Engineer: The target is the head decoration protein from Pasteurellaceae: MSVYDPFQQKAFAGMKGDSRYDLVESFAAESAVPFGVIVTQGTKINQVKLGGTVPVGIALHSHAVVGEYAQFDAVSVLRQGVAWCVVKDGETLTAGSVVKFDPATGKLTQNGTEFPNAVLKTDVIDCGQYGKLALVELA

The starting minibinder is: SNYKNRLMEETSELIVRVAKKYASEEEVRERIKGKPEDERELVVVLYNMAKKLLEKGKSDEEIFEVLYYFLKYFGFSEKKLENIIRVAEELLQ

This is the structural model for those sequences.
């Protein structure tokens, strides 16, 4: 029989700030936003977009939205917590590094804009049909 | 919910064990070939993620965290998680 005792697995829970507490805020999409990308401040305080200069958070995956958020959709943006981000093709990323992203796409890249409060928790992981991703923590 | 969190935790732990038991994706696929396609493909994705992390020398805790957040991020239903747990348990028999 498998041992699935959550008590023994709670040794990882000593990392409590990254596993159980999220701050998610809703922003209006100023333009189309893919899932799992880093979005930037839009024209208004309650808007997000790609291609800006000030990172805001991670656009979370949604079962209520087909493909990607459309212009004017309500985007669920992770402000604090842990989420997967899409990695730009051909990148090699290292766990523990400060997160950098390509503002034009919101994808993770070594040669990009720094997201100051974000750290990579993993290297690039091939998640099969779900894409090449890396786990990001926003403090 | 608290129940869904427990299902994700249990799935993650079982898949780490499956990754330690099976040397290749092909062995896993052969053992589960009778299961519904959506269940087989999710188990294979989880197995491959865990297996590659094991090969990189990551700890069980690190692998568990990766799998847990994968399940949380993509939001699989309680029913699907229950089915995946059953498949993983059969793999471990």
């Amino acid at each position: 029989m498998s041992v699935y005792d959550p008590f023994q697995q709670k040794a990882f829970a000593g990392m409590k700030g990254d596993s159980r507490y999220d701050l998610v805020e809703s922003f209006a999409a100023e333009s189309a936003v893919p899932f799992g990308v880093i979005v930037t401040q839009g024209t208004k305080i309650n808007q997000v977009k790609l291609g800006g200069t000030v990172p805001v958070g991670i656009a979370l995956h949604s079962h209520a939205v087909v493909g990607e958020y459309a212009q004017f959709d309500a985007v669920s943006v992770l402000r604090q917590g842990v989420a997967w981000c899409v990695v730009k093709d051909g990148e090699t990323l290292t766990a523990g590094s400060v997160v950098k992203f390509d503002p034009a796409t919101g994808k993770l890249t070594q040669n990009g804009t720094e997201f100051p409060n974000a750290v990579l928790k993993t290297d690039v992981i091939d998640c099969g049909q779900y894409g090449k991703l890396a786990l990001v923590e926003l403090a | 919910s608290n129940y869904k969190n427990r299902l994700m935790e249990e799935t993650s732990e079982l898949i780490v064990r499956v990754a330690k038991k099976y040397a290749s994706e092909e062995e896993v696929r052969e053992r589960i070939k009778g299961k519904p396609e959506d269940e087989r493909e999710l188990v294979v994705v989880l197995y491959n993620m865990a297996k590659k992390l094991l090969e990189k020398g990551k700890s069980d805790e690190e692998i568990f965290e990766v799998l847990y957040y994968f399940l949380k991020y993509f939001g699989f239903s309680e029913k699907k998680l229950e089915n995946i747990i059953r498949v993983a348990e059969e793999l471990l028999q």

Analyst: Every structure and binding outcome here is a computed prediction, not a measurement.

Engineer: How would binding shift if the binder took on F to A at position 64 and K to R at position 72? In helix 4, F64 touches target F12 and K72 forms a salt bridge with target D22.

Analyst: It is predicted to strengthen, so this candidate becomes the parent sequence. The binder shifts, A64 has no lasting contact, and R72 keeps the bridge. Arginine's broad charged group may suit D22, but neither replacement is isolated.

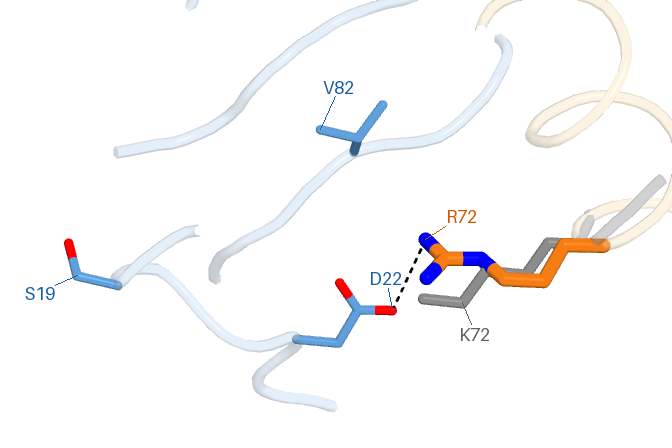
K to R at position 72, old side chain gray and new orange, with target S19, D22 and V82 in blue. Here and below, any dashes link polar atoms that lie close in one sampled model; some don't hold up in repeat predictions, and the text doesn't count them.

Engineer: I only have budget for improvements. Do F to V at position 70 and Y to F at position 73 qualify? In helix 4, F70 touches target W84, C127 and Y130. Y73 lies against target L60, H61, A83 and W84, hydrogen bonding to the G36 and H61 backbones.

Analyst: They don't; predicted binding falls sharply, and no reliable pose emerges. Losing a ring and a hydroxyl probably costs both packing and hydrogen bonds.

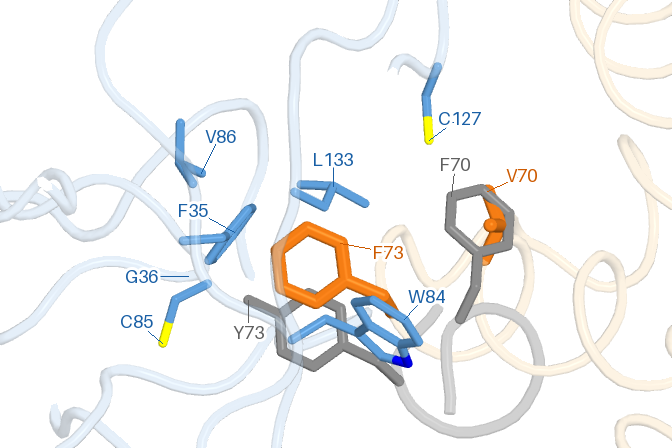
Y to F at 73 and F to V at 70, with target G36, W84 and C127.

Engineer: Choose beneficial, detrimental or neutral for V to M at position 45 and Y to V at position 69. V45, in helix 3, touches target C127 and Y130. Y69, in helix 4, touches target V82 and L135 and makes a backbone hydrogen bond to W84.

Analyst: Strongly detrimental, as modelled. Both keep their packing partners, but the pose moves and the W84 bond disappears. Valine may be too short to stand in for the ring.

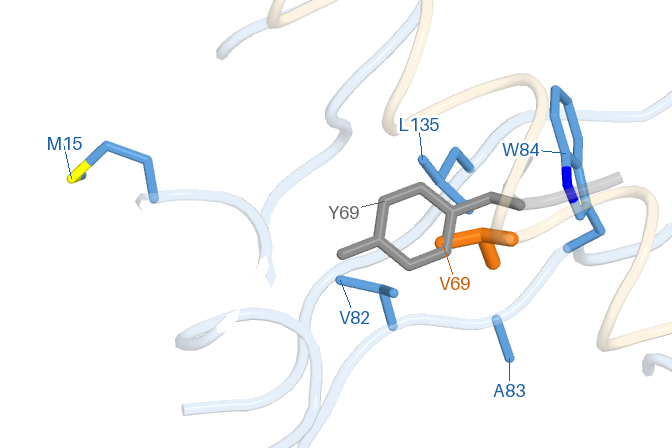
Y to V at 69, with target V82, W84 and L135.

Engineer: Any penalty from E to L at position 9, L to Y at position 42 and Y to L at position 73? E9, in helix 1, grazes target K16; L42, in helix 3, grazes target Y130; Y73 bonds to the target backbone.

Analyst: Yes, a large predicted penalty, with no dependable pose. Leucine's side chain cannot make Y73's hydrogen bonds, though any of the three could be responsible.

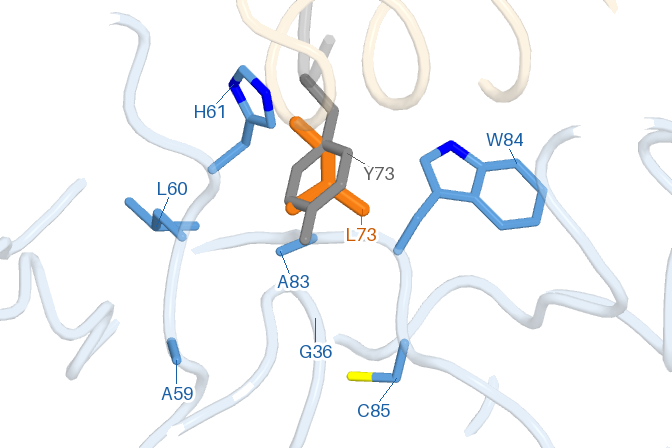
Y to L at 73, with target G36, H61 and W84.

Engineer: Are K to Y at position 35 and V to I at position 66 tolerated without loss of affinity? K35, in a loop, has no stable contact; V66, in helix 4, touches target W84.

Analyst: Yes, and predicted affinity even improves, so both join the parent sequence. Y35 stays unengaged, while I66 reaches target T122 as well as W84. Its extra carbon plausibly fills a gap, though Y35 could contribute indirectly.

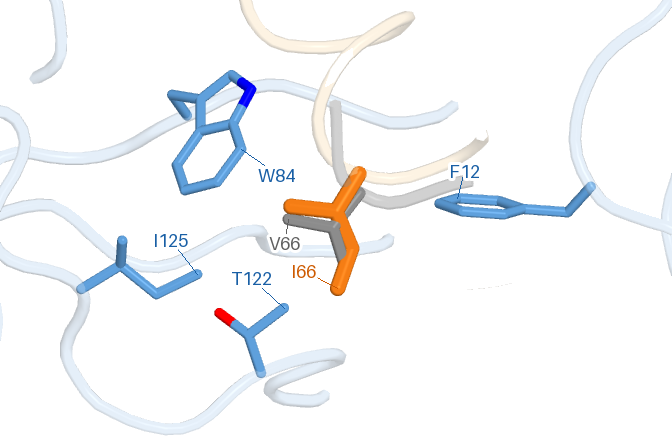
V to I at 66, with target W84 and T122.

Engineer: Would L to M at position 42 and E to F at position 65 mature affinity? L42 now rests on target Y130; E65, in helix 4, brushes target F12 and A13.

Analyst: No, they severely erode predicted affinity. M42 keeps Y130 and F65 meets target M15, but binder V45 loses target Y130 and binder R72 loses a hydrogen bond to the target's V82 backbone. The bulky ring may be what shifts the binder.

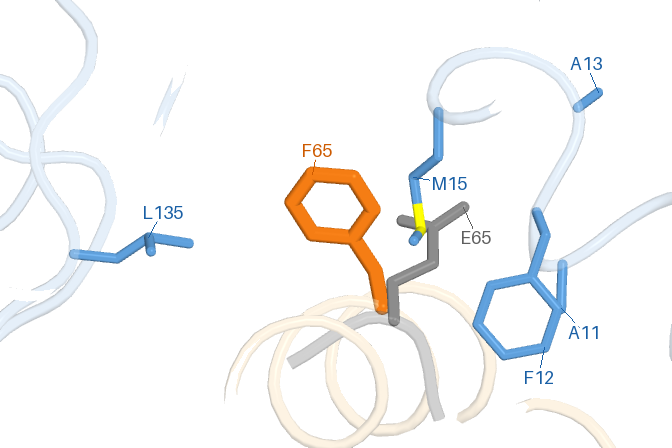
E to F at 65, with target F12, A13 and M15.

Engineer: How would binding shift with E to D at position 9, L to M at position 53 and Y to F at position 68? E9 skims target K10, L53 in helix 3 skims target I125, and Y68 in helix 4 has no regular partner.

Analyst: It is expected to strengthen, and all three enter the parent sequence. M53 still only skims I125, but the pose adjusts around target R20: binder D9 and E65 form salt bridges with it, while F68 and Y69 lie against it. Acids and rings both suit arginine, which may explain the joint gain.

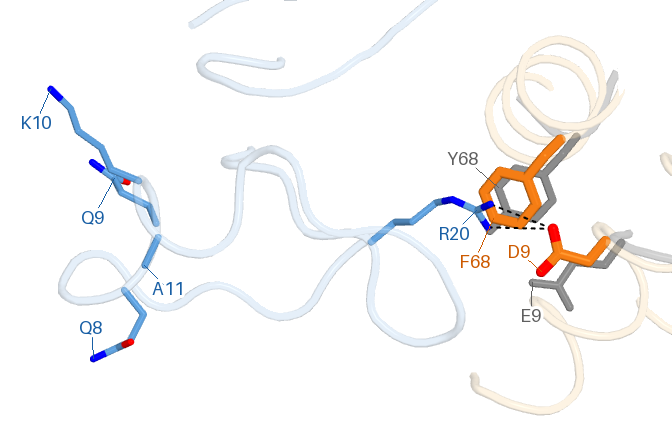
Y to F at 68 and E to D at 9, with target K10 and R20.

Engineer: Do Y to W at position 69 and F to S at position 70 qualify for my budget? Y69 contacts target R20, V82, W84 and L135; F70 contacts target W84, C127 and Y130.

Analyst: They don't; computed binding drops steeply, leaving no trustworthy pose. Tryptophan may crowd its site, while small, polar serine would leave a hydrophobic patch uncovered.

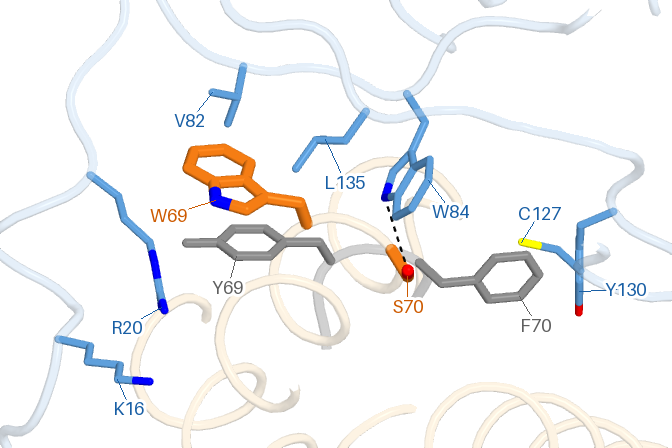
Y to W at 69 and F to S at 70, with target R20, W84 and Y130.

Engineer: Which label fits N to Y at position 2 and F to I at position 74? N2, in helix 1, has no lasting contact. F74, ending helix 4, touches target H61, Y130 and L133, with a backbone hydrogen bond to H63.

Analyst: Highly detrimental, by prediction. Y2 stays free and I74 keeps only Y130. Despite new contacts elsewhere, binder Y69 and Y73 lose their bonds to target W84 and G36. Branched isoleucine probably cannot span the ring's site.

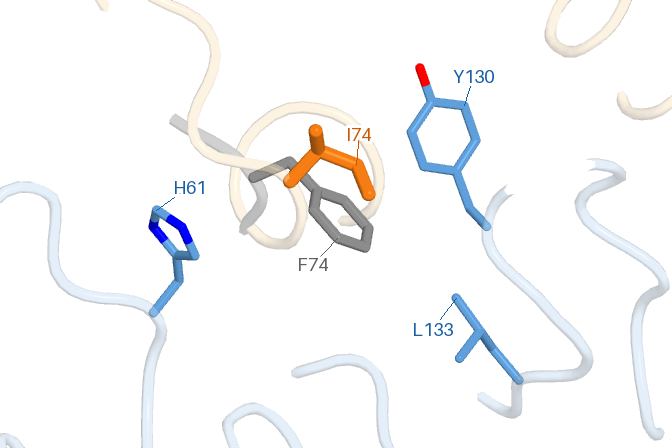
F to I at 74, with target H61, Y130 and L133.

Engineer: Any penalty from N to Y at position 2 with F to Y at position 68? N2 is unengaged, and F68 leans on target R20.

Analyst: None predicted, and no bonus either, so the parent sequence stays. Y2 finds no partner and Y68 keeps R20, apparently needing only a ring. This also points to position 74 as the previous candidate's problem.

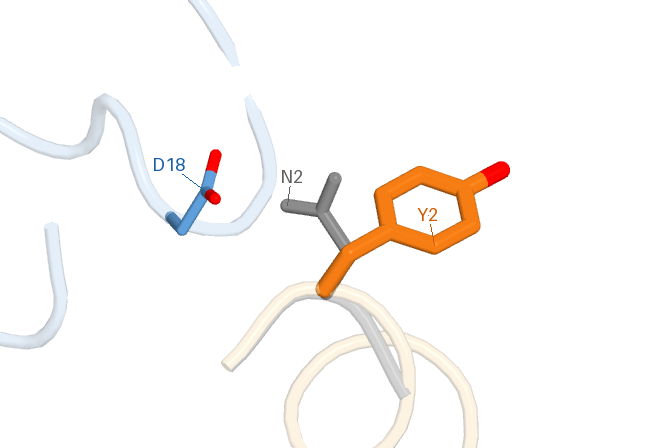
N to Y at 2, with target D18.

Engineer: Are Y to R at position 73 and F to R at position 74 tolerated? Both rings touch target H61, with Y73 also on W84 and F74 on Y130.

Analyst: No, much predicted affinity is lost. The binder docks differently: R73 meets target S26, while R74 bridges to target E25 and touches S26, F27 and N46. The original, largely hydrophobic site probably accommodates two charges poorly.

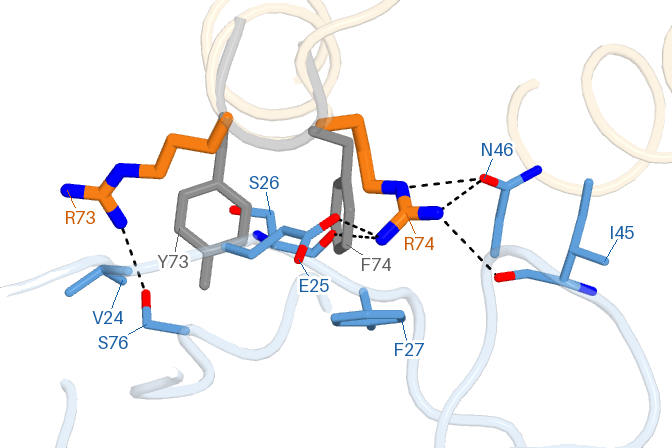
F to R at 74 and Y to R at 73, the old binder overlaid on the new pose, with target E25, S26 and N46.

Engineer: Would I to V at position 66 and F to M at position 70 be affinity-maturing? Both touch target W84; I66 also reaches T122, and F70 reaches C127 and Y130.

Analyst: No, modelled affinity erodes badly, without a credible pose. Earlier parent sequences dock with V66, so flexible methionine replacing a flat ring is the likelier cause.

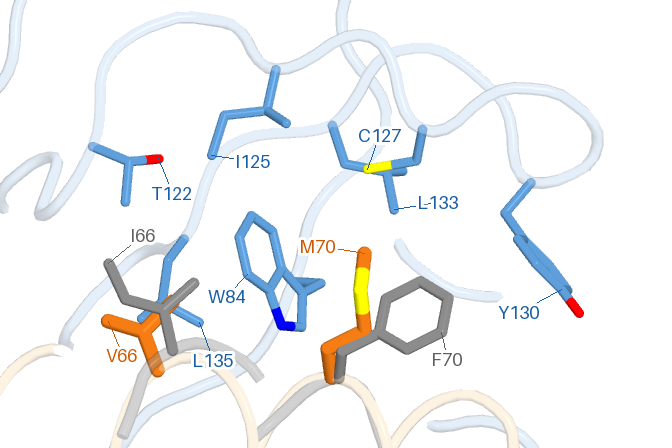
F to M at 70 and I to V at 66, with target W84, T122 and Y130.

Engineer: How would binding respond to D to S at position 9 and E to L at position 65? Both acids pair with target R20.

Analyst: It is predicted to weaken. In a shifted pose, S9 grazes target F7 and L65 touches target F7, A11 and M15. Binder F68 and Y69 also leave R20, suggesting the salt bridges hold that cluster together.

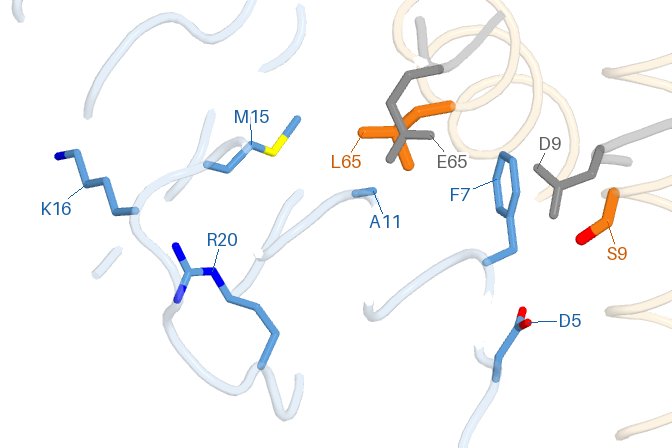
E to L at 65 and D to S at 9, with target F7, M15 and R20.

Engineer: Do D to I at position 9, Y to L at position 69 and R to K at position 72 qualify as an improvement? D9 and Y69 engage target R20, Y69 also covers V82 and L135, and R72 holds target D22 and V82.

Analyst: They don't; predicted binding goes far down. The binder moves, I9 meets target F12, L69 retains just the backbone bond to target W84, and K72 has no stable partner. Losing both R20 and D22 contacts probably contributes.

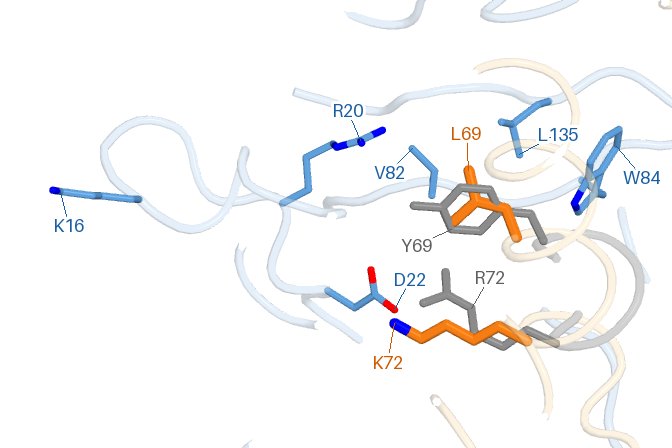
Y to L at 69 and R to K at 72, with target R20, D22 and V82.

Engineer: Choose a label for F to Y at both positions 70 and 74. These rings share target Y130, with F70 also on W84 and F74 on L133.

Analyst: Severely detrimental in the prediction, with no reliable placement. The added hydroxyls may be buried without partners, though either alone could be at fault.

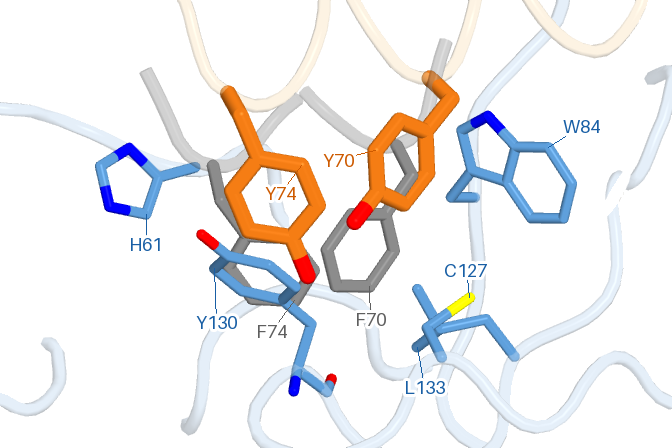
F to Y at 74 and 70, with target W84, Y130 and L133.

Engineer: Any penalty from K to Q at position 56, F to Y at position 68 and Y to Q at position 73? K56, in helix 3, bridges to target D123; F68 touches target R20; Y73 bonds to target G36 and packs beside W84.

Analyst: None expected, and no bonus, so the parent sequence stands. Q56 hydrogen bonds to D123, Y68 keeps R20, and Q73 touches target A83 and W84, bonding to the latter's backbone. Some contacts change elsewhere, but an uncharged hydrogen bonder seems workable at 73.

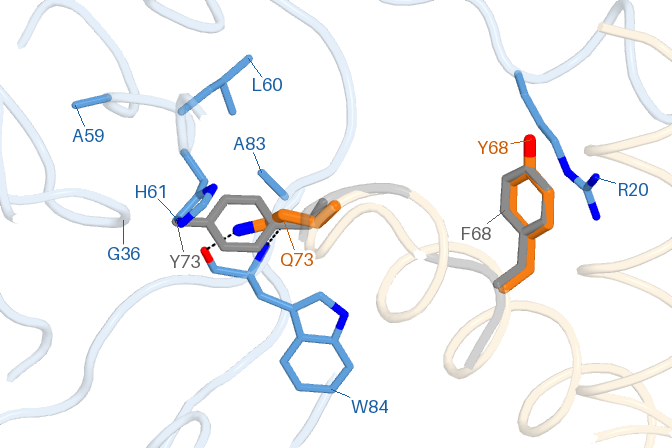
Y to Q at 73 and F to Y at 68, with target R20, G36 and W84.

Engineer: Are Y to E at position 69 and F to Y at position 74 tolerated? Y69 covers target R20, V82 and L135; F74 covers target H61, Y130 and L133.

Analyst: No, computed affinity falls heavily, and the pose is uncertain. A charge and a hydroxyl against these hydrophobic surfaces are both plausible causes.

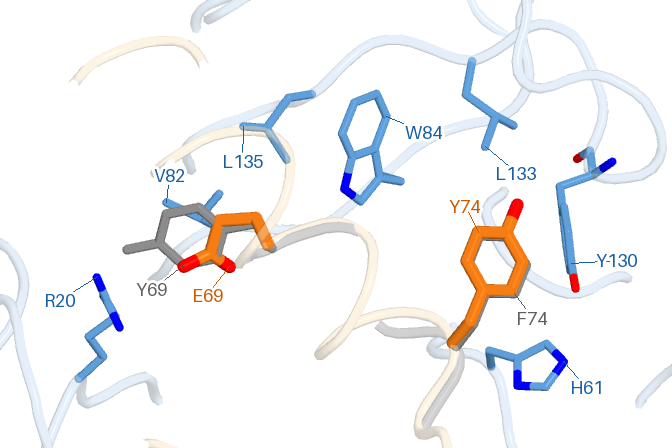
F to Y at 74 and Y to E at 69, overlaid on the earlier pose, with target V82, Y130 and L135.

Engineer: Would L to Q at position 42 and Y to A at position 69 mature affinity? L42 touches target Y130; Y69 sits among target R20, V82 and L135.

Analyst: No, they greatly erode predicted affinity. Q42 hydrogen bonds to Y130, but A69 hardly reaches target W84 and L135. The pose slides, and binder D9, E65 and F68 all lose R20, suggesting Y69 helps seat that cluster.

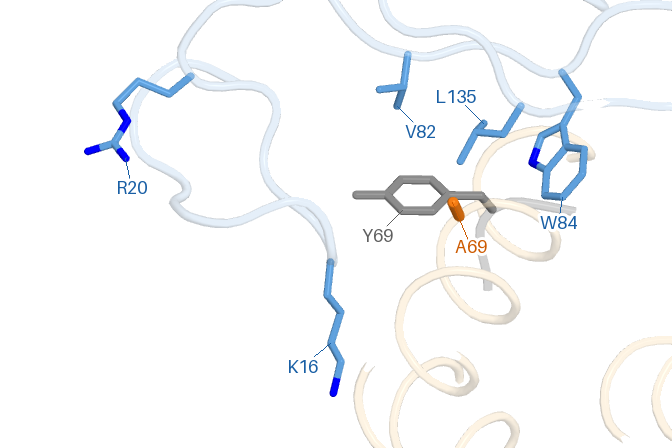
Y to A at 69, with target R20, W84 and L135.

Engineer: Which candidate is best overall?

Analyst: The seventh, predicted to bind far better than the start. It carries D9, Y35, M53, A64, I66, F68 and R72: SNYKNRLMDETSELIVRVAKKYASEEEVRERIKGYPEDERELVVVLYNMAKKMLEKGKSDEEIAEILFYFLRYFGFSEKKLENIIRVAEELLQ

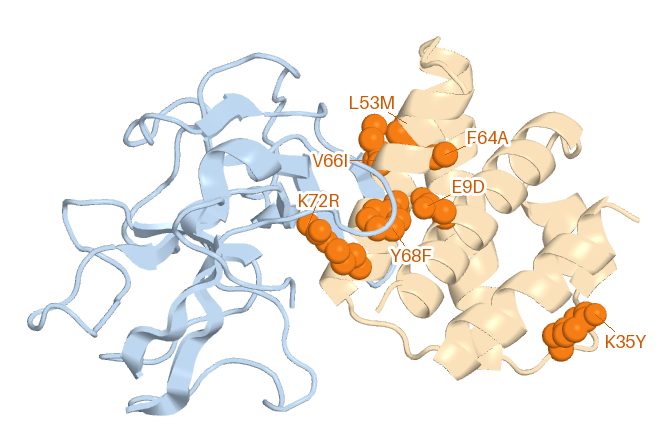
The final complex, target pale blue and binder pale orange, with side chains that differ from the start as orange spheres.

Engineer: What does this target want from a binder?

Analyst: The predictions favor an interface centered on helix 4: tyrosine at 69 against target V82 and L135, phenylalanines at 70 and 74 around target Y130, and isoleucine at 66 against target W84. Position 73 suits an uncharged side chain that hydrogen bonds to target backbone, tyrosine or possibly glutamine. Hydrophobic binder L42, V45 and M49 extend the packing.

Around that core, they favor acids at 9 and 65 and a ring at 68 for target R20, arginine at 72 for target D22, and lysine or glutamine at 56 for target D123. They disfavor stripping those acids, replacing Y69, or putting smaller, charged or hydroxyl-bearing side chains at 70 and 74. Because the replacements come in groups, each single-position preference remains an inference.